# A nanobody against an Orbiliaceae serine hydrolase domain-containing protein

Target sequence: MFSDDDEYLAYYDPYNAQSMLTALHQLEKYIEEEGPFDGFLGFSHGCALTSTLLLGRASEKSRVPWQNPFKCAIFLAAGGPLDWEALHNNKLIWLDKSYNRSMINIPTAHIWAMNDKWGPSMSAVLEQICAPQARHGIVHNEGHTVPGRRSPEVLRGAIKAIRRTLQEVDTIAS

Starting nanobody: QVQLVESGGGLVQPGRSLRLSCAASGYDVIYYVMAWYRQAPGKQRELVASIWSTGFTDYADSVKGRFTISRDNGKNTVYLQMNSLKPEDTAVYYCNVRSSNYWGQGTQVTVSS

Folding the sequences together gives this model.
């Protein structure tokens, strides 16, 4: 089940590691108390927080069997994940293109713009850490927004990516 | 292989303190919610304290103000500092990784005059 609470988490201070940790705690607690969920749908900063939490749990250093709290994820205009260990040492380090490990294995949809004023590199990094065989996406030119107002083709492409992602949830058990 | 090893239990008089340790191996504690539970004879296991992956903590009402959960990330170890111990704190104390159901073997705490 998708939740509007992800929009509340977008009011953190991206220059303050403790603000980020507080927002991550609120998210972690919400997932523990209200989950599991069928999917995640997020925009911008909500994607950054969620991917940071998911990537931390999927770290190479951890071999605890874990259940992703989401069966799929839809990332719109996504901010990128932070380095979890750096964050716990009060340092804000966003992952970049040099991070080349695929760590998020649920079906994902990635809808973002090359002309996003936040820089498309964060969305691209998030896409890169998601399993290539289970991700779908569209790159558009409508800026930092949920797209489709200016182009029916972009809207159809975004919907197709989302529908493909949802269909793959039904087949993940294999 | 994930392992949790509790230590620090013992027999103490009321009003004294103990510090329990949970040494974790096979994973990094900063990525998970770590918890202490306790089980007294004939009772259900109950949550005592949690330390979230973010470092935030919470406590059962019966121990709030007396017990402190903490972790040392460099030693990959979670602690439970138990002050002002009471006979009703007598139990086997277990360390747990919440998301995975991994449990330690437990350490006995007995508070008796």
């Amino acid at each position: 089940m998708f939740s509007d609470d992800d929009e509340y988490l977008a009011y953190y201070d991206p220059y303050n590691a403790q603000s980020m940790l507080t927002a991550l705690h609120q998210l972690e607690k919400y997932i523990e108390e209200e989950g599991p969920f069928d999917g995640f749908l997020g925009f911008s900063h909500g994607c950054a927080l969620t991917s940071t939490l998911l990537l931390g749990r999927a770290s190479e250093k951890s071999r605890v069997p874990w259940q992703n709290p989401f069966k799929c994820a839809i990332f719109l205009a996504a901010g990128g994940p932070l380095d979890w260990e750096a964050l716990h040492n009060n340092k804000l380090i966003w992952l970049d293109k040099s991070y080349n490990r695929s760590m998020i294995n649920i079906p994902t949809a990635h809808i973002w713009a090359m002309n996003d004023k936040w820089g498309p590199s964060m969305s691209a990094v998030l896409e890169q850490i998601c399993a290539p065989q289970a991700r779908h996406g569209i790159v558009h030119n409508e800026g930092h927004t949920v797209p489709g107002r200016r182009s029916p083709e972009v809207l159809r492409g975004a919907i197709k990516a989302i529908r493909r992602t949802l269909q793959e949830v039904d087949t993940i058990a294999s | 292989q994930v392992q949790l090893v509790e230590s620090g239990g013992g027999l103490v008089q009321p009003g004294r303190s103990l510090r329990l340790s949970c040494a974790a191996s096979g994973y990094d504690v900063i990525y998970y919610v770590m918890a202490w539970y306790r089980q007294a004879p004939g009772k259900q296991r109950e949550l005592v304290a949690s330390i979230w992956s973010t470092g935030f903590t919470d406590y059962a009402d019966s121990v709030k103000g007396r017990f402190t959960i903490s972790r040392d990330n460099g030693k990959n170890t979670v602690y439970l500092q138990m002050n002002s111990l009471k006979p009703e704190d007598t139990a086997v104390y277990y360390c747990n990784v919440r998301s995975s159901n991994y449990w330690g073997q437990g350490t006995q705490v007995t508070v008796s005059s």

The site on this serine hydrolase domain-containing protein comprises a helical face from Leu21 to Glu33, helical patches around Arg57 and Trp84, and a loop from Glu60 to Trp66. All structures and outcomes are computed, and none has been tested experimentally.

Numbering is sequential along each chain, not by an antibody scheme. Residues belong to the binder unless assigned to the target. The parent sequence is the best design so far.

Trial 1. The substitutions p.Tyr27Met/p.Tyr32Asp alter CDR1, where Tyr27 rests on target Val64, and Tyr32 lies against target Arg57 and Val64 while hydrogen-bonding to target Ser62. The binder is predicted to engage the target less readily. No reliable pose emerges, but losing both rings may leave the target loop poorly supported.

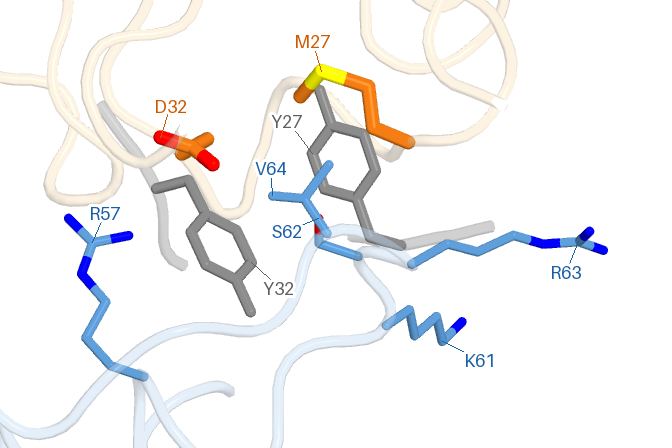
The substitutions p.Tyr27Met/p.Tyr32Asp near target Arg57, Ser62 and Val64, with old side chains gray, new ones orange and target residues blue. Dashes in these pictures mark polar contacts in a single prediction; the text follows the consensus of the predictions, so the two can differ.

Trial 2. In p.Phe56Glu/p.Ser100Leu, the CDR2 ring covering target Leu21, Thr22 and His25 becomes an acid, and a CDR3 serine without lasting contacts becomes leucine. The modelled complex is less stable. Its geometry is uncertain, though a carboxylate probably suits this partly nonpolar patch poorly.

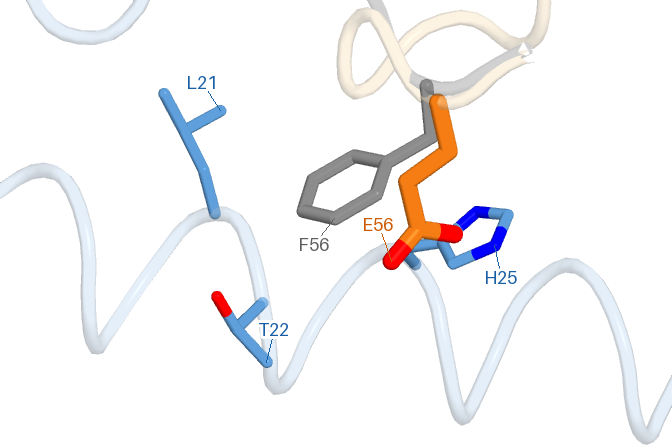
The substitution p.Phe56Glu, laid onto the parent pose, near target Leu21, Thr22 and His25.

Trial 3. The combination p.Asp28Glu/p.Phe56Leu/p.Ser99Glu lengthens an acid near target Glu85, replaces the ring on target Leu21, Thr22 and His25, and charges a CDR3 position with no steady partner. Predicted binding is worse. Without a dependable pose, lost ring packing and repulsion between Glu99 and target Glu32 remain conjectures.

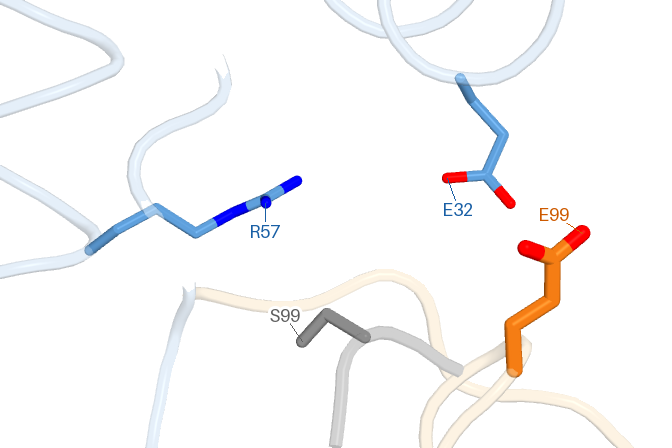
The substitution p.Ser99Glu, laid onto the parent pose, near target Glu32 and Arg57.

Trial 4. With p.Tyr32Gly/p.Phe56Tyr, the side chain touching target Arg57, Ser62 and Val64 disappears, and the ring on target Leu21, Thr22 and His25 gains a hydroxyl. Computed affinity falls below that of the parent sequence. The binder cannot be placed with confidence. Glycine may leave a gap, although the hydroxyl could also contribute.

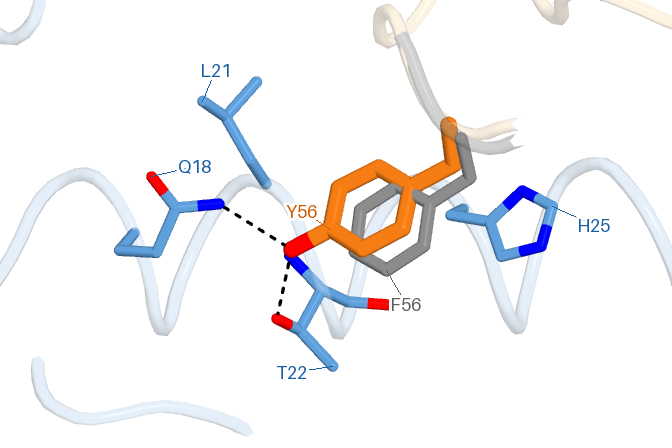
The substitution p.Phe56Tyr near target Gln18, Leu21, Thr22 and His25.

Trial 5. The pair p.Asp28Glu/p.Tyr32Phe extends the acid near target Glu85 and removes the hydroxyl from the tyrosine bonded to target Ser62. This variant is expected to bind better and becomes the parent sequence. Glu28 forms a salt bridge with target Lys61, though it remains near target Glu85. Phe32 stays against target Arg57 and Val64, suggesting that the ring matters more than the lost hydrogen bond. Either substitution could account for the gain.

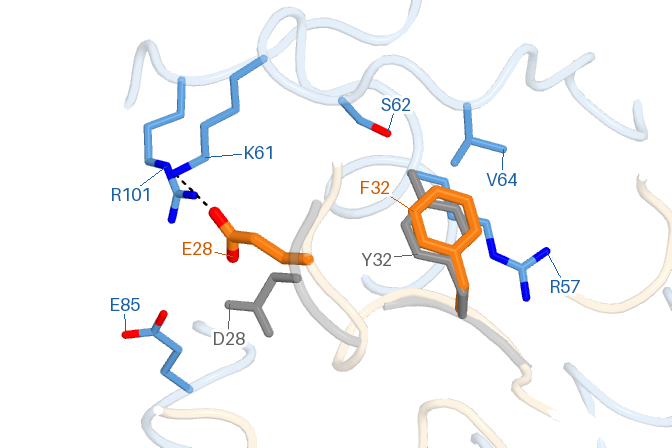
The substitutions p.Asp28Glu/p.Tyr32Phe near target Arg57, Lys61, Ser62, Val64 and Glu85.

Trial 6. In CDR1, p.Glu28Ser/p.Val33Ala removes the acid between target Lys61 and Glu85 and trims a valine lying against target Glu28. Predicted binding goes up, and both substitutions are carried forward. Ser28 has no persistent partner and Ala33 only grazes target Glu28, but Tyr31 hydrogen-bonds to target Glu85 and Phe32 reaches target Trp66. Relief of repulsion or crowding may outweigh the loss of the salt bridge and of hydrogen bonds from Gly26 and Thr54.

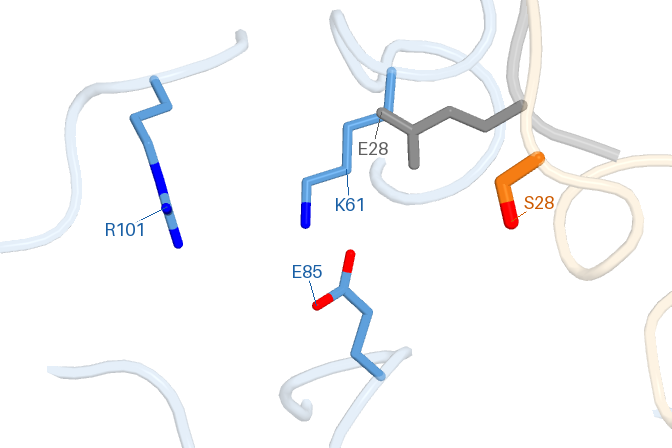
The substitution p.Glu28Ser near target Lys61 and Glu85.

Trial 7. The substitutions p.Ser53Arg/p.Tyr102Ser replace a CDR2 serine hydrogen-bonded to target Glu28 and, through its backbone, His88, along with a CDR3 ring on target Val64 and Pro65. The binder is predicted to engage far less readily. Arg53 gains a salt bridge to target Glu28, but Ser102 loses contact, Ile30 stops packing on target Trp84 and His88, and Phe32 leaves target Trp66. The bulky arginine may push CDR1 out of place.

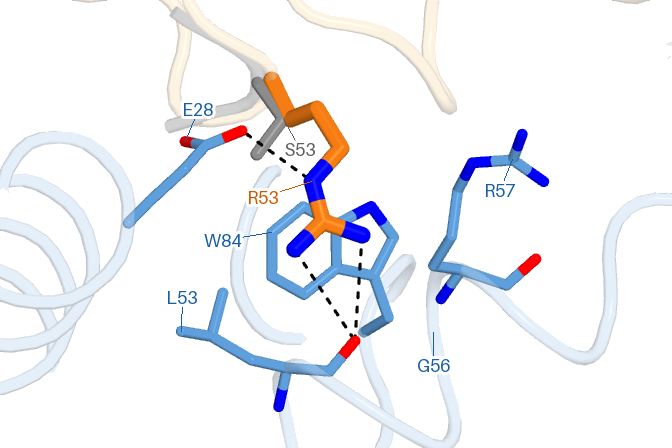
The substitution p.Ser53Arg near target Glu28, Leu53 and Trp84.

Trial 8. In CDR2, p.Phe56Leu/p.Asp58Glu exchanges the ring on target Leu21, Thr22 and His25 for a branched chain and lengthens the acid paired with target Lys29. The modelled complex is much less stable. Glu58 preserves the salt bridge, whereas Leu56 touches only target His25. Reduced coverage of the helix is the likelier cause.

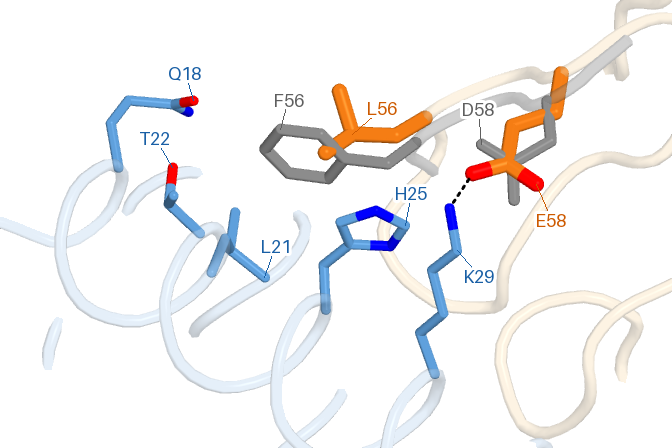
The substitutions p.Phe56Leu/p.Asp58Glu near target Leu21, Thr22, His25 and Lys29.

Trial 9. The combination p.Ile30Arg/p.Trp52Tyr/p.Tyr102Asn changes an isoleucine against target Trp84, Glu85 and His88, a tryptophan across target His25, Glu28, Lys29 and Glu32, and the tyrosine on target Val64 and Pro65. Predicted binding is far better, making this the parent sequence. Arg30 forms a salt bridge with target Glu85, Tyr52 keeps the tryptophan's partners, and Asn102 makes no steady contact. Val2 and Tyr27 now meet target Trp66. Charge pairing and resettling against the loop plausibly help, but no substitution is tested alone.

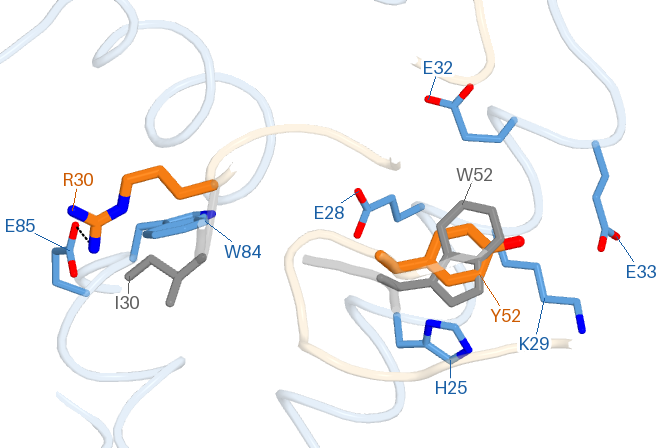
The substitutions p.Ile30Arg/p.Trp52Tyr near target His25, Glu28, Lys29, Glu32, Trp84 and Glu85.

Trial 10. With p.Tyr27Ser/p.Ser28Lys, the ring on target Val64 and Trp66 is removed, and a serine whose backbone now bonds to target Glu60 becomes lysine. Computed affinity falls far below that of the parent sequence. Neither new residue holds a contact, and Phe56 slips off target Leu21. Serine is probably too small to cover the nonpolar part of the loop, and lysine brings no compensating salt bridge.

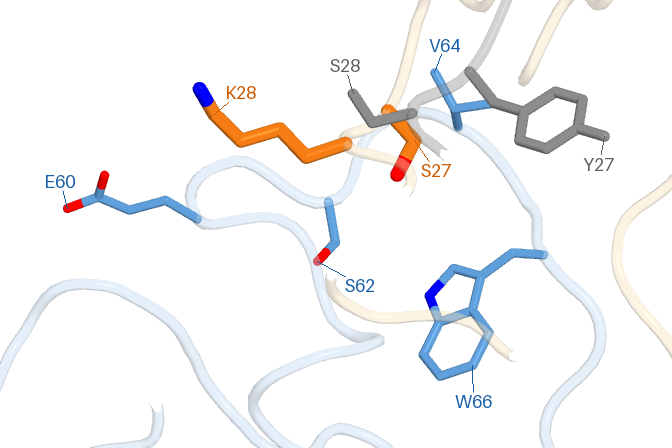
The substitutions p.Tyr27Ser/p.Ser28Lys near target Glu60, Ser62, Val64 and Trp66.

Trial 11. The set p.Ser28Lys/p.Tyr52Thr/p.Ser53Tyr replaces the serine at target Glu60, the ring spanning target His25 to Glu32, and the serine bonded to target Glu28 and His88. This variant is expected to bind far worse. No trustworthy pose results. Shrinking position 52 while enlarging position 53 may spoil the fit against the helix.

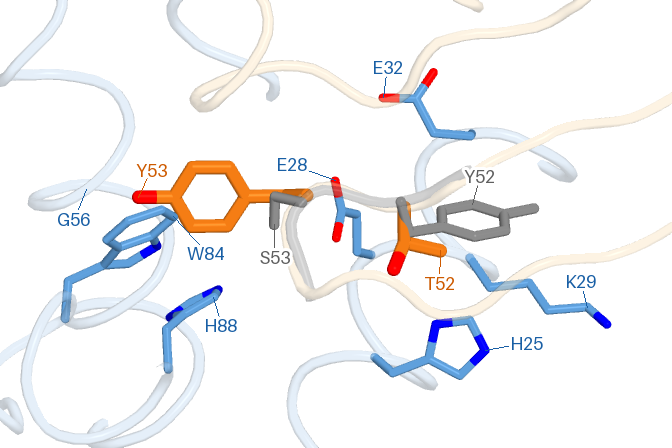
The substitutions p.Tyr52Thr/p.Ser53Tyr, laid onto the parent pose, near target His25, Glu28, Glu32 and His88.

Trial 12. In p.Gly26His/p.Ser53Asp/p.Phe56His, the residues replaced are a glycine whose backbone bonds to target Ser62, the serine at target Glu28 and His88, and the ring on target Leu21 and His25. Predicted binding drops sharply, and the pose is unresolved. Asp53 would plausibly repel target Glu28, while histidine offers target Leu21 a more polar surface.

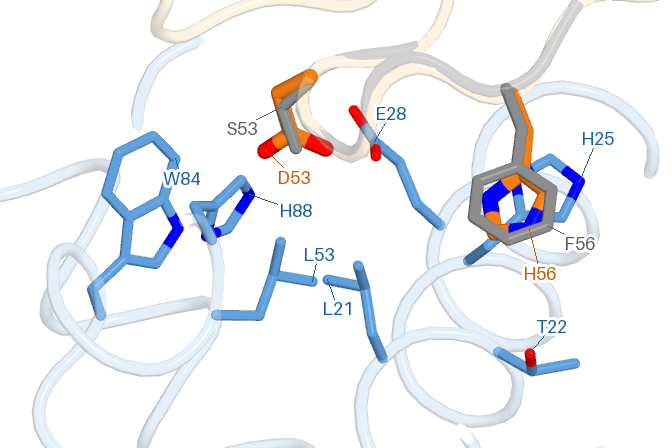
The substitutions p.Ser53Asp/p.Phe56His, laid onto the parent pose, near target Leu21, His25, Glu28 and His88.

Trial 13. The pair p.Ser28Asp/p.Ala33Val restores starting residues in place of the serine at target Glu60 and an alanine now touching target Glu32. The binder is predicted to engage much less readily. Asp28 keeps the backbone hydrogen bond but brings like charge close to target Glu60, and Val33 lies against target Glu28 and Glu32. As in trial 6, repulsion and crowding are inseparable explanations.

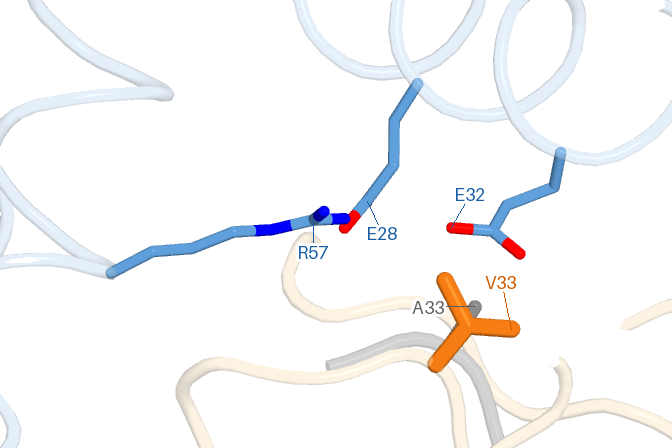
The substitution p.Ala33Val near target Glu28, Glu32 and Arg57.

Trial 14. The substitutions p.Tyr27Asn/p.Tyr31Ile/p.Phe32Ser remove the CDR1 rings. Tyr27 touches target Val64 and Trp66, Tyr31 touches target Ser59, Glu60 and Trp84, and Phe32 touches target Arg57, Glu60 and Trp66. The modelled complex is far less stable. No reliable arrangement is found, presumably because the smaller residues cannot replace so much packing surface.

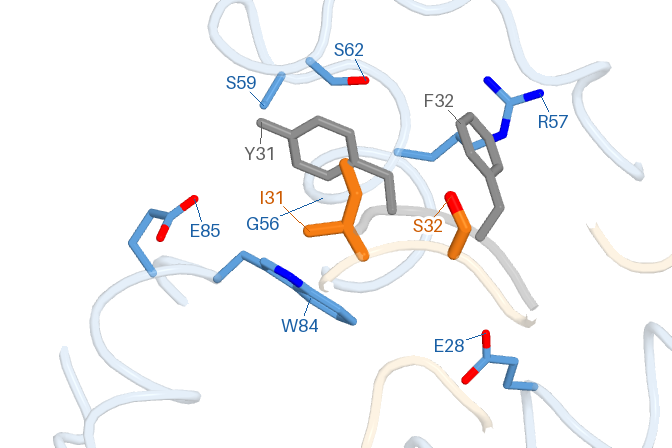
The substitutions p.Tyr31Ile/p.Phe32Ser near target Arg57, Ser59 and Trp84.

Trial 15. With p.Phe32Gly/p.Phe56Tyr, the ring against target Arg57, Glu60 and Trp66 is removed, and the ring on target Leu21 and His25 gains a hydroxyl. Predicted binding is far worse, and the pose is uncertain. A gap at position 32 is a plausible cause, but the same pairing occurs in trial 4, so the effect of Tyr56 itself remains unknown.

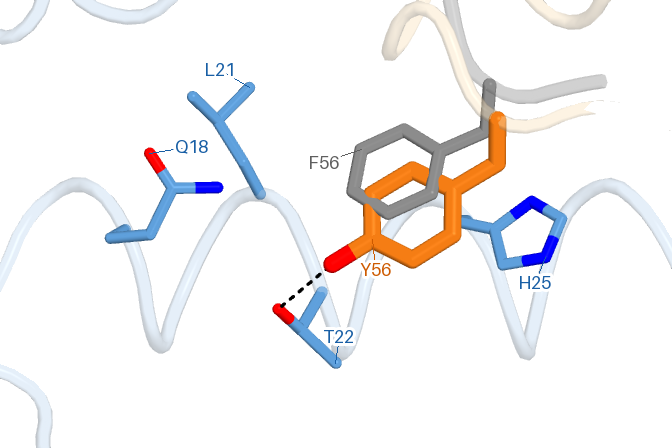
The substitution p.Phe56Tyr near target Gln18, Leu21, Thr22 and His25.

The best design is that of trial 9, carrying p.Asp28Ser/p.Ile30Arg/p.Tyr32Phe/p.Val33Ala/p.Trp52Tyr/p.Tyr102Asn. It has a confidently modelled interface and is predicted to bind far better than the starting nanobody.

Final sequence: QVQLVESGGGLVQPGRSLRLSCAASGYSVRYFAMAWYRQAPGKQRELVASIYSTGFTDYADSVKGRFTISRDNGKNTVYLQMNSLKPEDTAVYYCNVRSSNNWGQGTQVTVSS

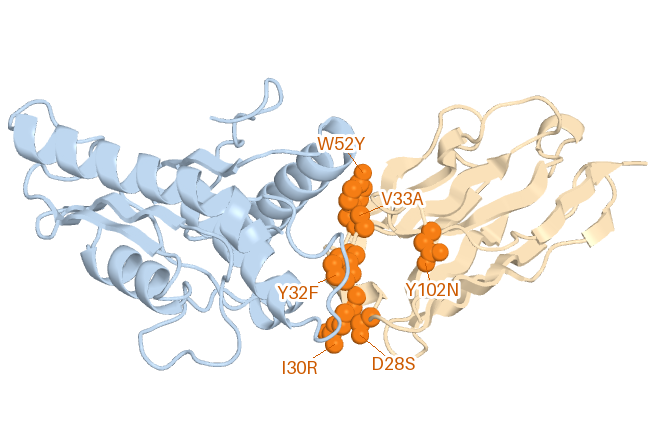
The final complex, with the target pale blue, the binder pale orange and side chains that differ from the start as orange spheres.

The predictions favor a binder with aromatic residues on both sides of the site, although every preference is inferred from combined substitutions. In CDR1, Tyr27, Tyr31 and Phe32 cover the target loop and the surface around target Arg57 and Trp84. In CDR2, Tyr52 and Phe56 lie along the helix bearing target Leu21 and His25. Small residues are favored between the rings: neutral serine at 28, alanine at 33, and serine at 53 to hydrogen-bond with target Glu28. Charges are best placed against complementary partners, as with Arg30 at target Glu85 and Asp58 at target Lys29. Position 102 can do without its ring.

The predictions disfavor stripping the CDR1 rings, replacing Phe56, placing bulk at 53, and bringing acids close to the target's glutamates. An added salt bridge does not appear to guarantee a gain when packing is lost alongside it.